# Antibody substitutions against phosphonoacetate hydrolase

The target is phosphonoacetate hydrolase: MEVKDSNGNLLNDGDSVTVIKDLKVRGSSGVIKRGTMVRNIRLTDFEGEVEGKVEKTMMVLKTEFLKKA

The starting antibody Fv, numbered sequentially along each chain: VH: EVQLVQSGAEVKKPGASVKVSCKASGYTFIDSPIHWVRQAPGQGLEWIGGIRLYLGKAKYRQKFQGRVTMTADTSTSTVYMELSSLRSEDTAVYYCARLPIDGDDDAYIRVLDVWGQGTLVTVSS VL: DVQVTQSPSSLSASVGDRVTITCRSSQSDEDDDDKKFLSWYLHKPGKAPQLLIYEVSNRESGVPDRFSGSGSGTDFTLTISSLQPEDFATYYCMQMERFIATFGQGTKVEIK

A model of the two together, with the target as the first chain:
Amino acid sequence: MEVKDSNGNLLNDGDSVTVIKDLKVRGSSGVIKRGTMVRNIRLTDFEGEVEGKVEKTMMVLKTEFLKKA
Amino acid sequence: EVQLVQSGAEVKKPGASVKVSCKASGYTFIDSPIHWVRQAPGQGLEWIGGIRLYLGKAKYRQKFQGRVTMTADTSTSTVYMELSSLRSEDTAVYYCARLPIDGDDDAYIRVLDVWGQGTLVTVSS
Amino acid sequence: DVQVTQSPSSLSASVGDRVTITCRSSQSDEDDDDKKFLSWYLHKPGKAPQLLIYEVSNRESGVPDRFSGSGSGTDFTLTISSLQPEDFATYYCMQMERFIATFGQGTKVEIK
Repeated sequence: MEVKDSNGNLLNDGDSVTVIKDLKVRGSSGVIKRGTMVRNIRLTDFEGEVEGKVEKTMMVLKTEFLKKA
Repeated sequence: EVQLVQSGAEVKKPGASVKVSCKASGYTFIDSPIHWVRQAPGQGLEWIGGIRLYLGKAKYRQKFQGRVTMTADTSTSTVYMELSSLRSEDTAVYYCARLPIDGDDDAYIRVLDVWGQGTLVTVSS
Repeated sequence: DVQVTQSPSSLSASVGDRVTITCRSSQSDEDDDDKKFLSWYLHKPGKAPQLLIYEVSNRESGVPDRFSGSGSGTDFTLTISSLQPEDFATYYCMQMERFIATFGQGTKVEIK
């Protein structure tokens, strides 16, 4: 299973990504702003998502909205 | 108001199958995965599996692999869990629970925020 | 695979007591120090489980402030600062990793 960013680049555990648009987050009053860096990502069993910490909160992020840094 | 309403109690004989329903309301059904968790008498909570409705894919705990099938009917906003080859050890209360995602959400957290009321399945000879 | 060990299995306490329940995760990936999908649930017989704490320390809406969560690394704690009669229940921690949920074995809290 290959996990790819919005440009088709491979993502791996430990990579850094940037958010390519404002992301709405379930259970949060704020948004993840375009350009936010998310470091040290973790792959899951699904090719369309990764896990990463944004501020102090673990998030599942859709890879279609991410760009490898 | 987000709600999950489950089908009623079932009594089954060993070797039969059971299909429990979980009807969702108050949110965009396709967006949020549904997980199934059971509690046998005197036991703790045990995760059975979950279904990602958006992807149409399910994942099951290994001990249930081959005996459990999770499906959904988007026209009725209902998720089903079918467990086959029932044994007395399968006697339990079965819960569905939501991993919250809204259709407008682009990111989410992994938690089970809303639970169905539970369905008692009794397997006896 | 994640293993979640909860202690104690049961405890008896009086109304007003401070109650502490612990949960240990056996994560195989060391980068989980800051990566926690750990939540706490309350479960009473005949009722659905109820989310209390998500993401280690965040209280779900409507949950009384006597409930708090903390922890880091592999060790996590649920604290009830002043036990109330309605707090008689079984408490579970749960960690979700890659769509797989793993519950602790539960802690039954009995009111003396």

All structures and binding effects described here come from computation rather than measurement.

## 1. Heavy-chain Ala107→Pro

Heavy-chain Ala107→Pro is predicted to weaken binding relative to the starting design. The alanine, in CDR-H3, forms main-chain hydrogen bonds with target Lys24 and Arg26. Proline has no amide hydrogen and restricts the backbone, so it probably disrupts that pairing, although this candidate cannot be placed reliably on the target.

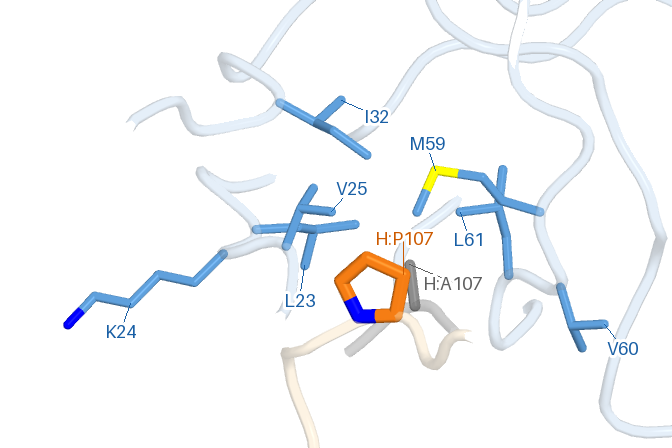
Heavy-chain Ala107→Pro near target Lys24 and Val25, with the old side chain gray, the new one orange and target residues blue. Throughout, dashed lines are the polar contacts of just the one model drawn; some don't hold up in repeat predictions, and the text doesn't count them.

## 2. Light-chain Phe37→Glu

With light-chain Phe37→Glu, the modelled interface deteriorates. This CDR-L1 phenylalanine rests against target strand residues Glu51, Met58, Met59 and Val60. The glutamate variant has no dependable bound structure, but a carboxylate seems poorly suited to a largely hydrophobic patch that already contains an acid.

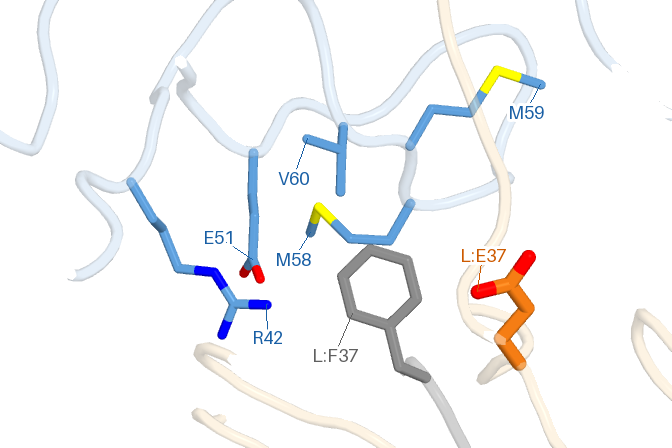
Light-chain Phe37→Glu beside target Glu51, Met58, Met59 and Val60.

## 3. Light-chain Phe37→Leu

Predicted affinity is also lower for light-chain Phe37→Leu. Leucine offers a nonpolar group to the patch around target Met58, yet the binding geometry is again uncertain. Being hydrophobic is apparently not sufficient here.

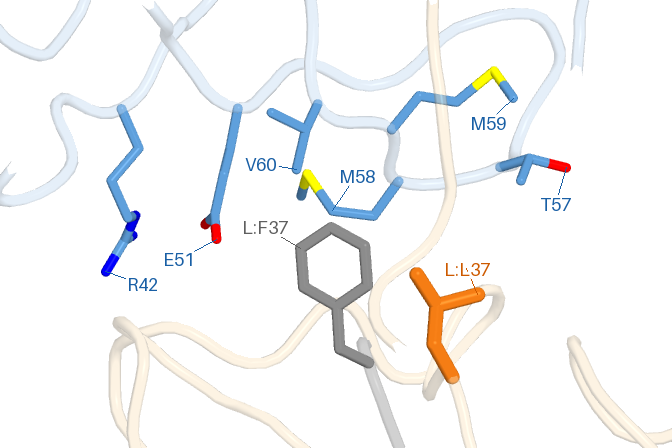
Light-chain Phe37→Leu with target Glu51 and Thr57 through Val60.

## 4. Light-chain Phe37→Ile

Light-chain Phe37→Ile is inferior by the score, so the starting design remains the running best. The ring's broad contact with the target strands may matter in this particular background, but without a trustworthy model of the isoleucine complex, the cause stays open.

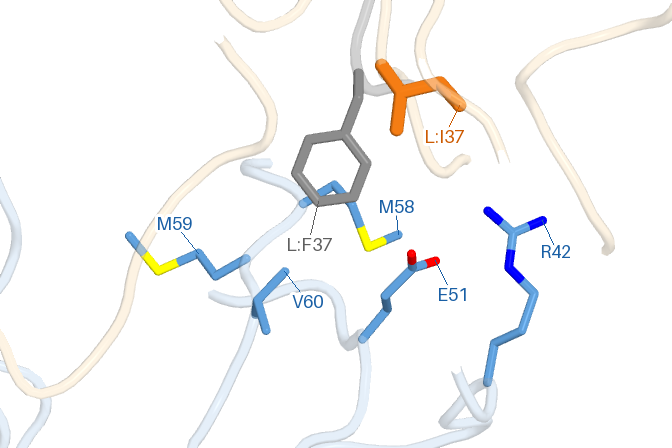
Light-chain Phe37→Ile near target Arg42, Glu51, Met58 and Val60.

## 5. Heavy-chain Arg52→Tyr

Heavy-chain Arg52→Tyr is predicted to strengthen binding greatly, and this candidate becomes the running best. The CDR-H2 arginine lies against target Phe46 and forms a salt bridge with target Glu49. Tyrosine gives up the bridge but keeps the phenylalanine contact, while the backbone of light-chain Arg98 gains a hydrogen bond to target Glu51. A less flexible aromatic partner may suit target Phe46 better, though the contacts hardly explain so large an effect.

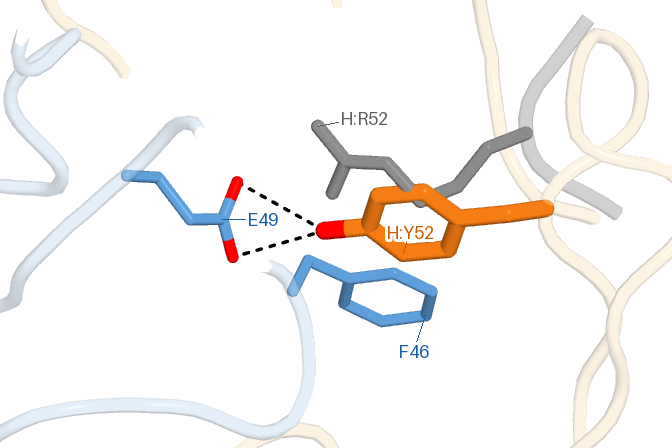
Heavy-chain Arg52→Tyr beside target Phe46 and Glu49.

## 6. Heavy-chain Arg110→Tyr

The modelled interface improves with heavy-chain Arg110→Tyr, which is carried forward. In CDR-H3, the arginine makes salt bridges to target Glu49 and Glu51 and touches target Val60. Tyrosine retains the valine contact and lies along target Glu51, hydrogen-bonding to it. Heavy-chain Tyr52 and Tyr108 also settle against target Glu49, and light-chain Asp31 gains a hydrogen bond to target Asn40. Close packing with a neutral hydrogen bond seems to serve this acidic patch better than charge pairing.

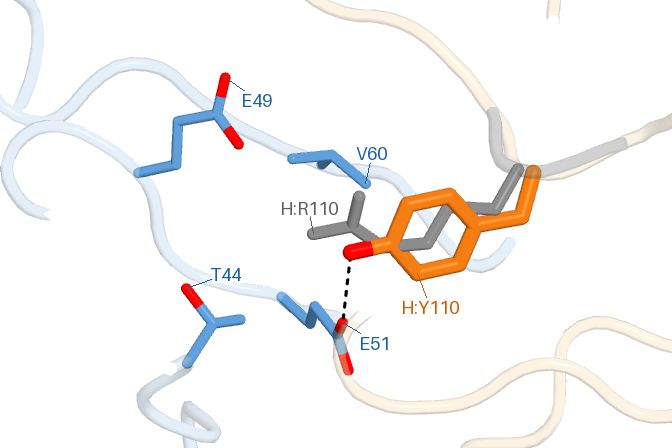
Heavy-chain Arg110→Tyr among target Glu49, Glu51 and Val60.

## 7. Heavy-chain Leu55→Gly

Heavy-chain Leu55→Gly is predicted to diminish binding and is set aside. In the running best, this CDR-H2 leucine touches target Phe46, whereas glycine makes no lasting contact. Heavy-chain Tyr52 also loses its packing against target Glu49, and light-chain Asp31 its bond to target Asn40. Lost nonpolar surface and a looser loop could both contribute.

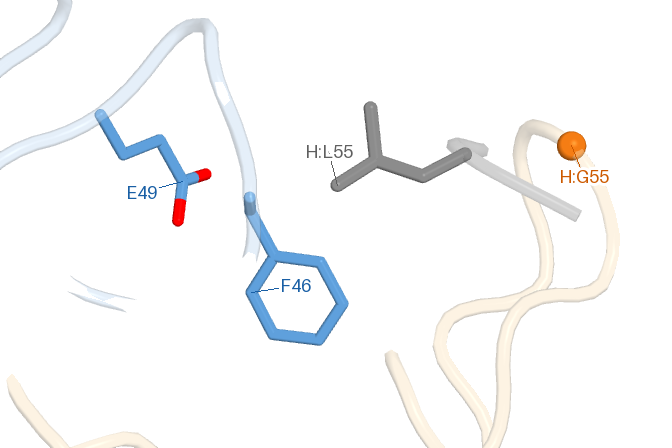
Heavy-chain Leu55→Gly near target Phe46 and Glu49.

## 8. Heavy-chain Ile101→Trp / light-chain Lys35→Glu

Predicted affinity is far lower for heavy-chain Ile101→Trp / light-chain Lys35→Glu, and neither is kept. The CDR-H3 tryptophan reaches target Lys62, where isoleucine has no stable contact, but heavy-chain Asp105 loses its backbone hydrogen bond to that lysine. In CDR-L1, glutamate touches target Lys53 and Met58 but lacks the original lysine's hydrogen bonds to target Asn40 and Arg42. Neighbouring light-chain Asp31 and Asp34 lose hydrogen bonds too. Another acid may unsettle this already acidic loop, but the two effects cannot be separated.

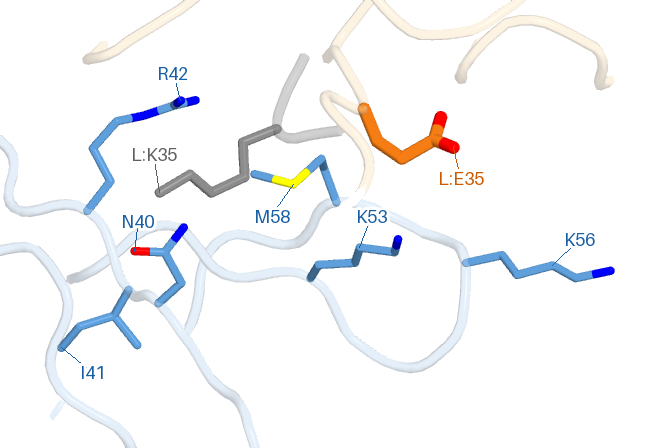
Light-chain Lys35→Glu with target Asn40, Arg42, Lys53 and Met58.

## 9. Light-chain Lys35→Arg / Lys36→Ser

Light-chain Lys35→Arg / Lys36→Ser leaves predicted affinity essentially unchanged, and the running best stands. Arginine preserves the hydrogen bonds to target Asn40 and Arg42 and the contact with target Met58, though its charge sits near the target arginine. Light-chain position 36 only grazes that methionine as either lysine or serine, consistent with the neutral result.

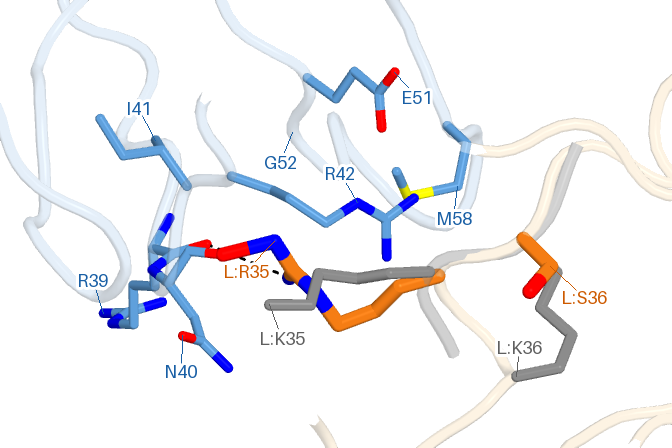
Light-chain Lys35→Arg / Lys36→Ser near target Asn40, Arg42 and Met58.

## 10. Light-chain Lys35→Phe

The modelled interface deteriorates with light-chain Lys35→Phe, so lysine stays. The ring spreads across target Asn40, Ile41, Arg42, Glu51 and Met58, but cannot donate lysine's hydrogen bond to the target Asn40 backbone. Light-chain Asp31 and Asp34 also lose their bonds to target Asn40 and Lys53, respectively. Extra packing apparently does not repay the loss of this polar network.

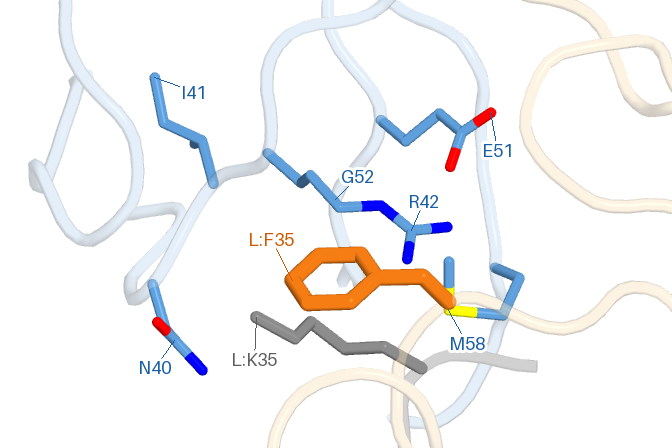
Light-chain Lys35→Phe among target Asn40, Ile41, Arg42, Glu51 and Met58.

## 11. Light-chain Lys35→Phe / Glu97→Ile

Light-chain Lys35→Phe / Glu97→Ile is inferior by the score and is dropped. This time the phenylalanine finds no consistent partner, and light-chain Asp34 again loses its bond to target Lys53. In CDR-L3, isoleucine still touches target Arg42 but forfeits glutamate's salt bridge to it. Since the phenylalanine is unfavorable alone, the cost of losing that bridge is unclear.

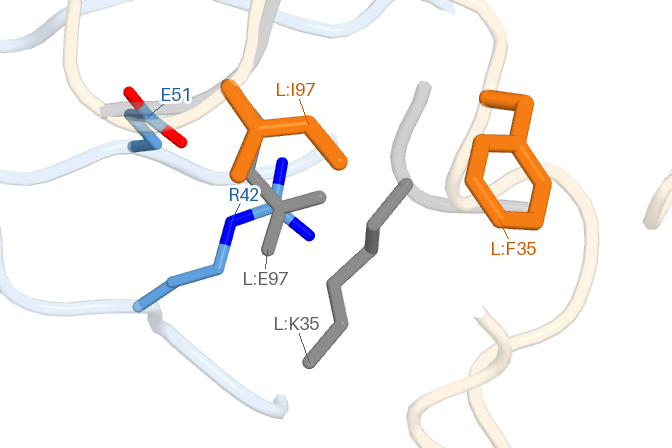
Light-chain Lys35→Phe / Glu97→Ile near target Arg42 and Glu51, with the old binder superimposed on the new pose.

## 12. Heavy-chain Lys59→His / Ile101→Met

Heavy-chain Lys59→His / Ile101→Met is predicted to weaken binding and is not retained. The CDR-H2 histidine stays against target Asp45 and Phe46, but replaces lysine's salt bridge to the aspartate with a hydrogen bond. Neither isoleucine nor methionine engages the target persistently from heavy-chain position 101. The lost charge pair is a plausible cause, though methionine could act indirectly through CDR-H3.

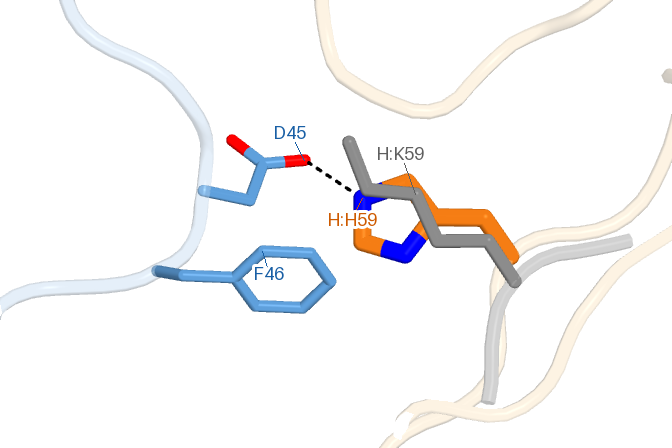
Heavy-chain Lys59→His beside target Asp45 and Phe46.

## 13. Heavy-chain Asp106→Tyr

By the score, heavy-chain Asp106→Tyr is level with the running best, which keeps its aspartate. That CDR-H3 residue forms a salt bridge with target Lys21, touches target Leu23 and Phe65, and hydrogen-bonds to the target Lys24 backbone. Tyrosine merely leans on target Lys24. However, heavy-chain Asp105 leaves its own partners to take over the salt bridge and a main-chain bond, which may explain the tolerance.

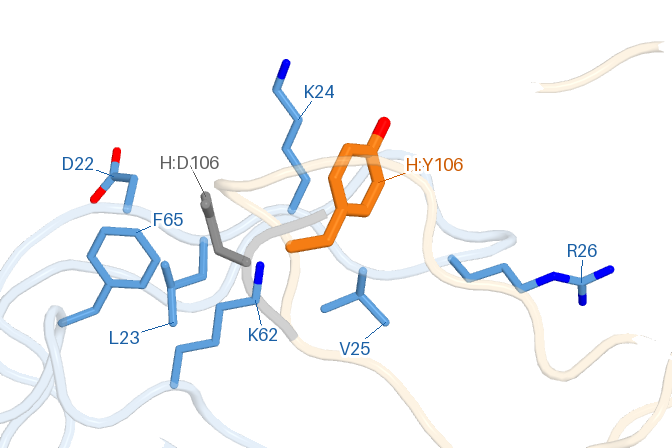
Heavy-chain Asp106→Tyr near target Leu23, Lys24, Lys62 and Phe65.

## 14. Heavy-chain Leu55→Tyr / Val111→Tyr

Predicted affinity is higher with heavy-chain Leu55→Tyr / Val111→Tyr, and both enter the running best. Where leucine reaches only target Phe46, heavy-chain Tyr55 extends along target Phe46 through Glu49 and hydrogen-bonds to the target Gly48 backbone. Heavy-chain Lys57 gains a hydrogen bond to the target Asp45 backbone and a salt bridge with target Glu47, and heavy-chain Asp106 adds a main-chain bond with target Lys62. Heavy-chain Tyr111, replacing a valine with no regular contact, just brushes target Arg26 and Gly27. The contact changes centre on CDR-H2, but neither substitution is tested alone.

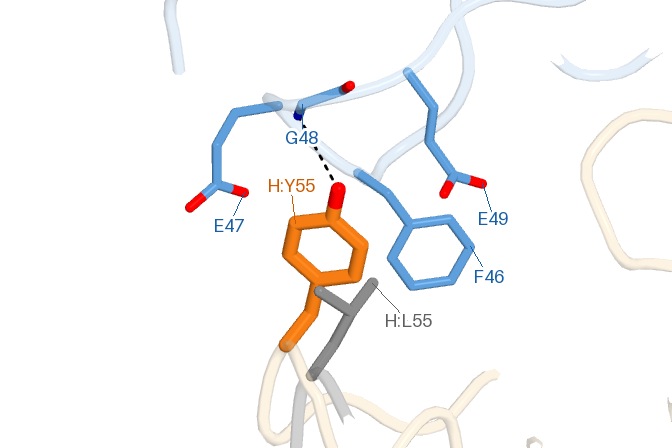
Heavy-chain Leu55→Tyr alongside target Phe46, Glu47, Gly48 and Glu49.

## 15. Light-chain Asp34→Ala

Light-chain Asp34→Ala makes little difference to predicted binding and is not adopted. Alanine still touches target Lys53, and light-chain Asp31 assumes the lost salt bridge to it. Light-chain Lys35 trades its contacts with target Asn40, Arg42 and Met58 for a main-chain bond with target Lys56. CDR-L1 appears to have an alternative arrangement of similar worth.

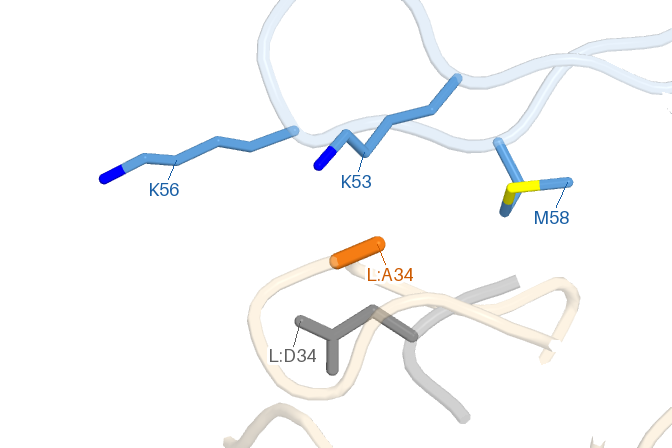
Light-chain Asp34→Ala with target Lys53, Lys56 and Met58.

## 16. Light-chain Phe37→Val

Predicted affinity holds about steady with light-chain Phe37→Val, and phenylalanine is retained. Of the ring's partners, valine keeps only target Met58. Light-chain Tyr54 and Glu55 lose hydrogen bonds to the target backbone, while heavy-chain Ala107 gains contact with target Leu61. These changes do not explain why valine is tolerated when leucine and isoleucine are not. The heavy-chain substitutions acquired since those candidates may make the ring less necessary.

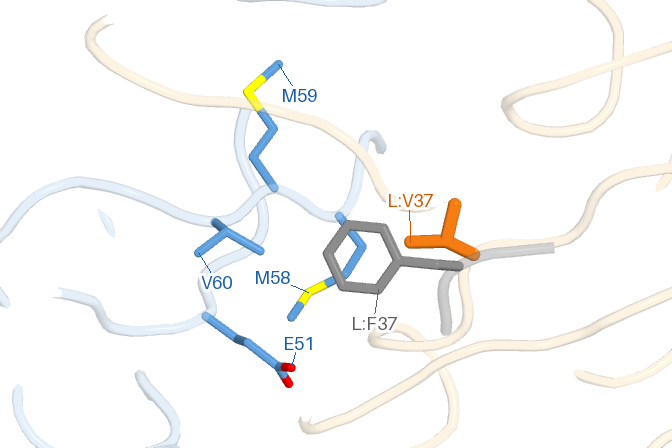
Light-chain Phe37→Val beside target Glu51, Met58, Met59 and Val60.

## 17. Heavy-chain Tyr52→Phe

Heavy-chain Tyr52→Phe is comparable by the score, leaving the running best unchanged. The ring stays against target Phe46 but loses its packing and hydrogen bond with target Glu49. Heavy-chain Tyr55 switches its hydrogen bond from target Gly48 to that glutamate. The ring therefore seems more important than the hydroxyl, at least with another donor nearby.

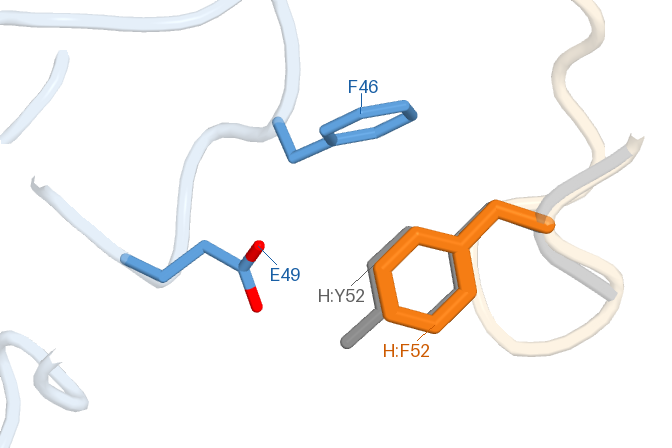
Heavy-chain Tyr52→Phe beside target Phe46 and Glu49.

## The overall best and what the target favors

Candidate 14 is the overall best, far superior to the start by the score, with a confidently modelled interface. It carries heavy-chain Arg52→Tyr / Leu55→Tyr / Arg110→Tyr / Val111→Tyr and an unchanged light chain.

Its sequence is: VH: EVQLVQSGAEVKKPGASVKVSCKASGYTFIDSPIHWVRQAPGQGLEWIGGIYLYYGKAKYRQKFQGRVTMTADTSTSTVYMELSSLRSEDTAVYYCARLPIDGDDDAYIYYLDVWGQGTLVTVSS VL: DVQVTQSPSSLSASVGDRVTITCRSSQSDEDDDDKKFLSWYLHKPGKAPQLLIYEVSNRESGVPDRFSGSGSGTDFTLTISSLQPEDFATYYCMQMERFIATFGQGTKVEIK

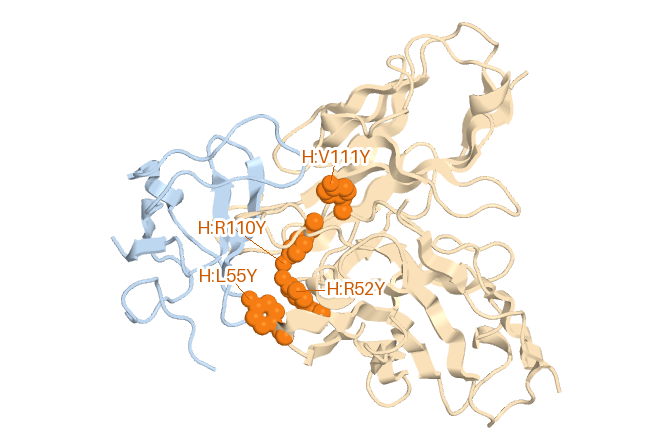
The whole final complex, with the target pale blue, the binder pale orange and side chains that differ from the start as orange spheres.

The predictions favor aromatic side chains around target Phe46, Glu49, Glu51 and Val60: tyrosine or phenylalanine at heavy-chain position 52, and tyrosine at heavy-chain positions 110 and 55, the latter tested only alongside heavy-chain Tyr111. They also favor keeping heavy-chain Ala107 for backbone pairing, lysine or arginine at light-chain position 35, and probably heavy-chain Lys59 opposite target Asp45. Phenylalanine is the safest choice at light-chain position 37, although valine is tolerated in the final background. Heavy-chain Asp106 and light-chain Asp34 each appear replaceable when a neighbouring aspartate can step in.

The predictions disfavor proline at heavy-chain position 107, glycine at heavy-chain position 55 and phenylalanine at light-chain position 35, where glutamate is also suspect. Glutamate, leucine and isoleucine fare poorly at light-chain position 37, at least in the starting design. At heavy-chain positions 52 and 110, arginine is predicted to bind less well than tyrosine, despite its salt bridges to the target's glutamates.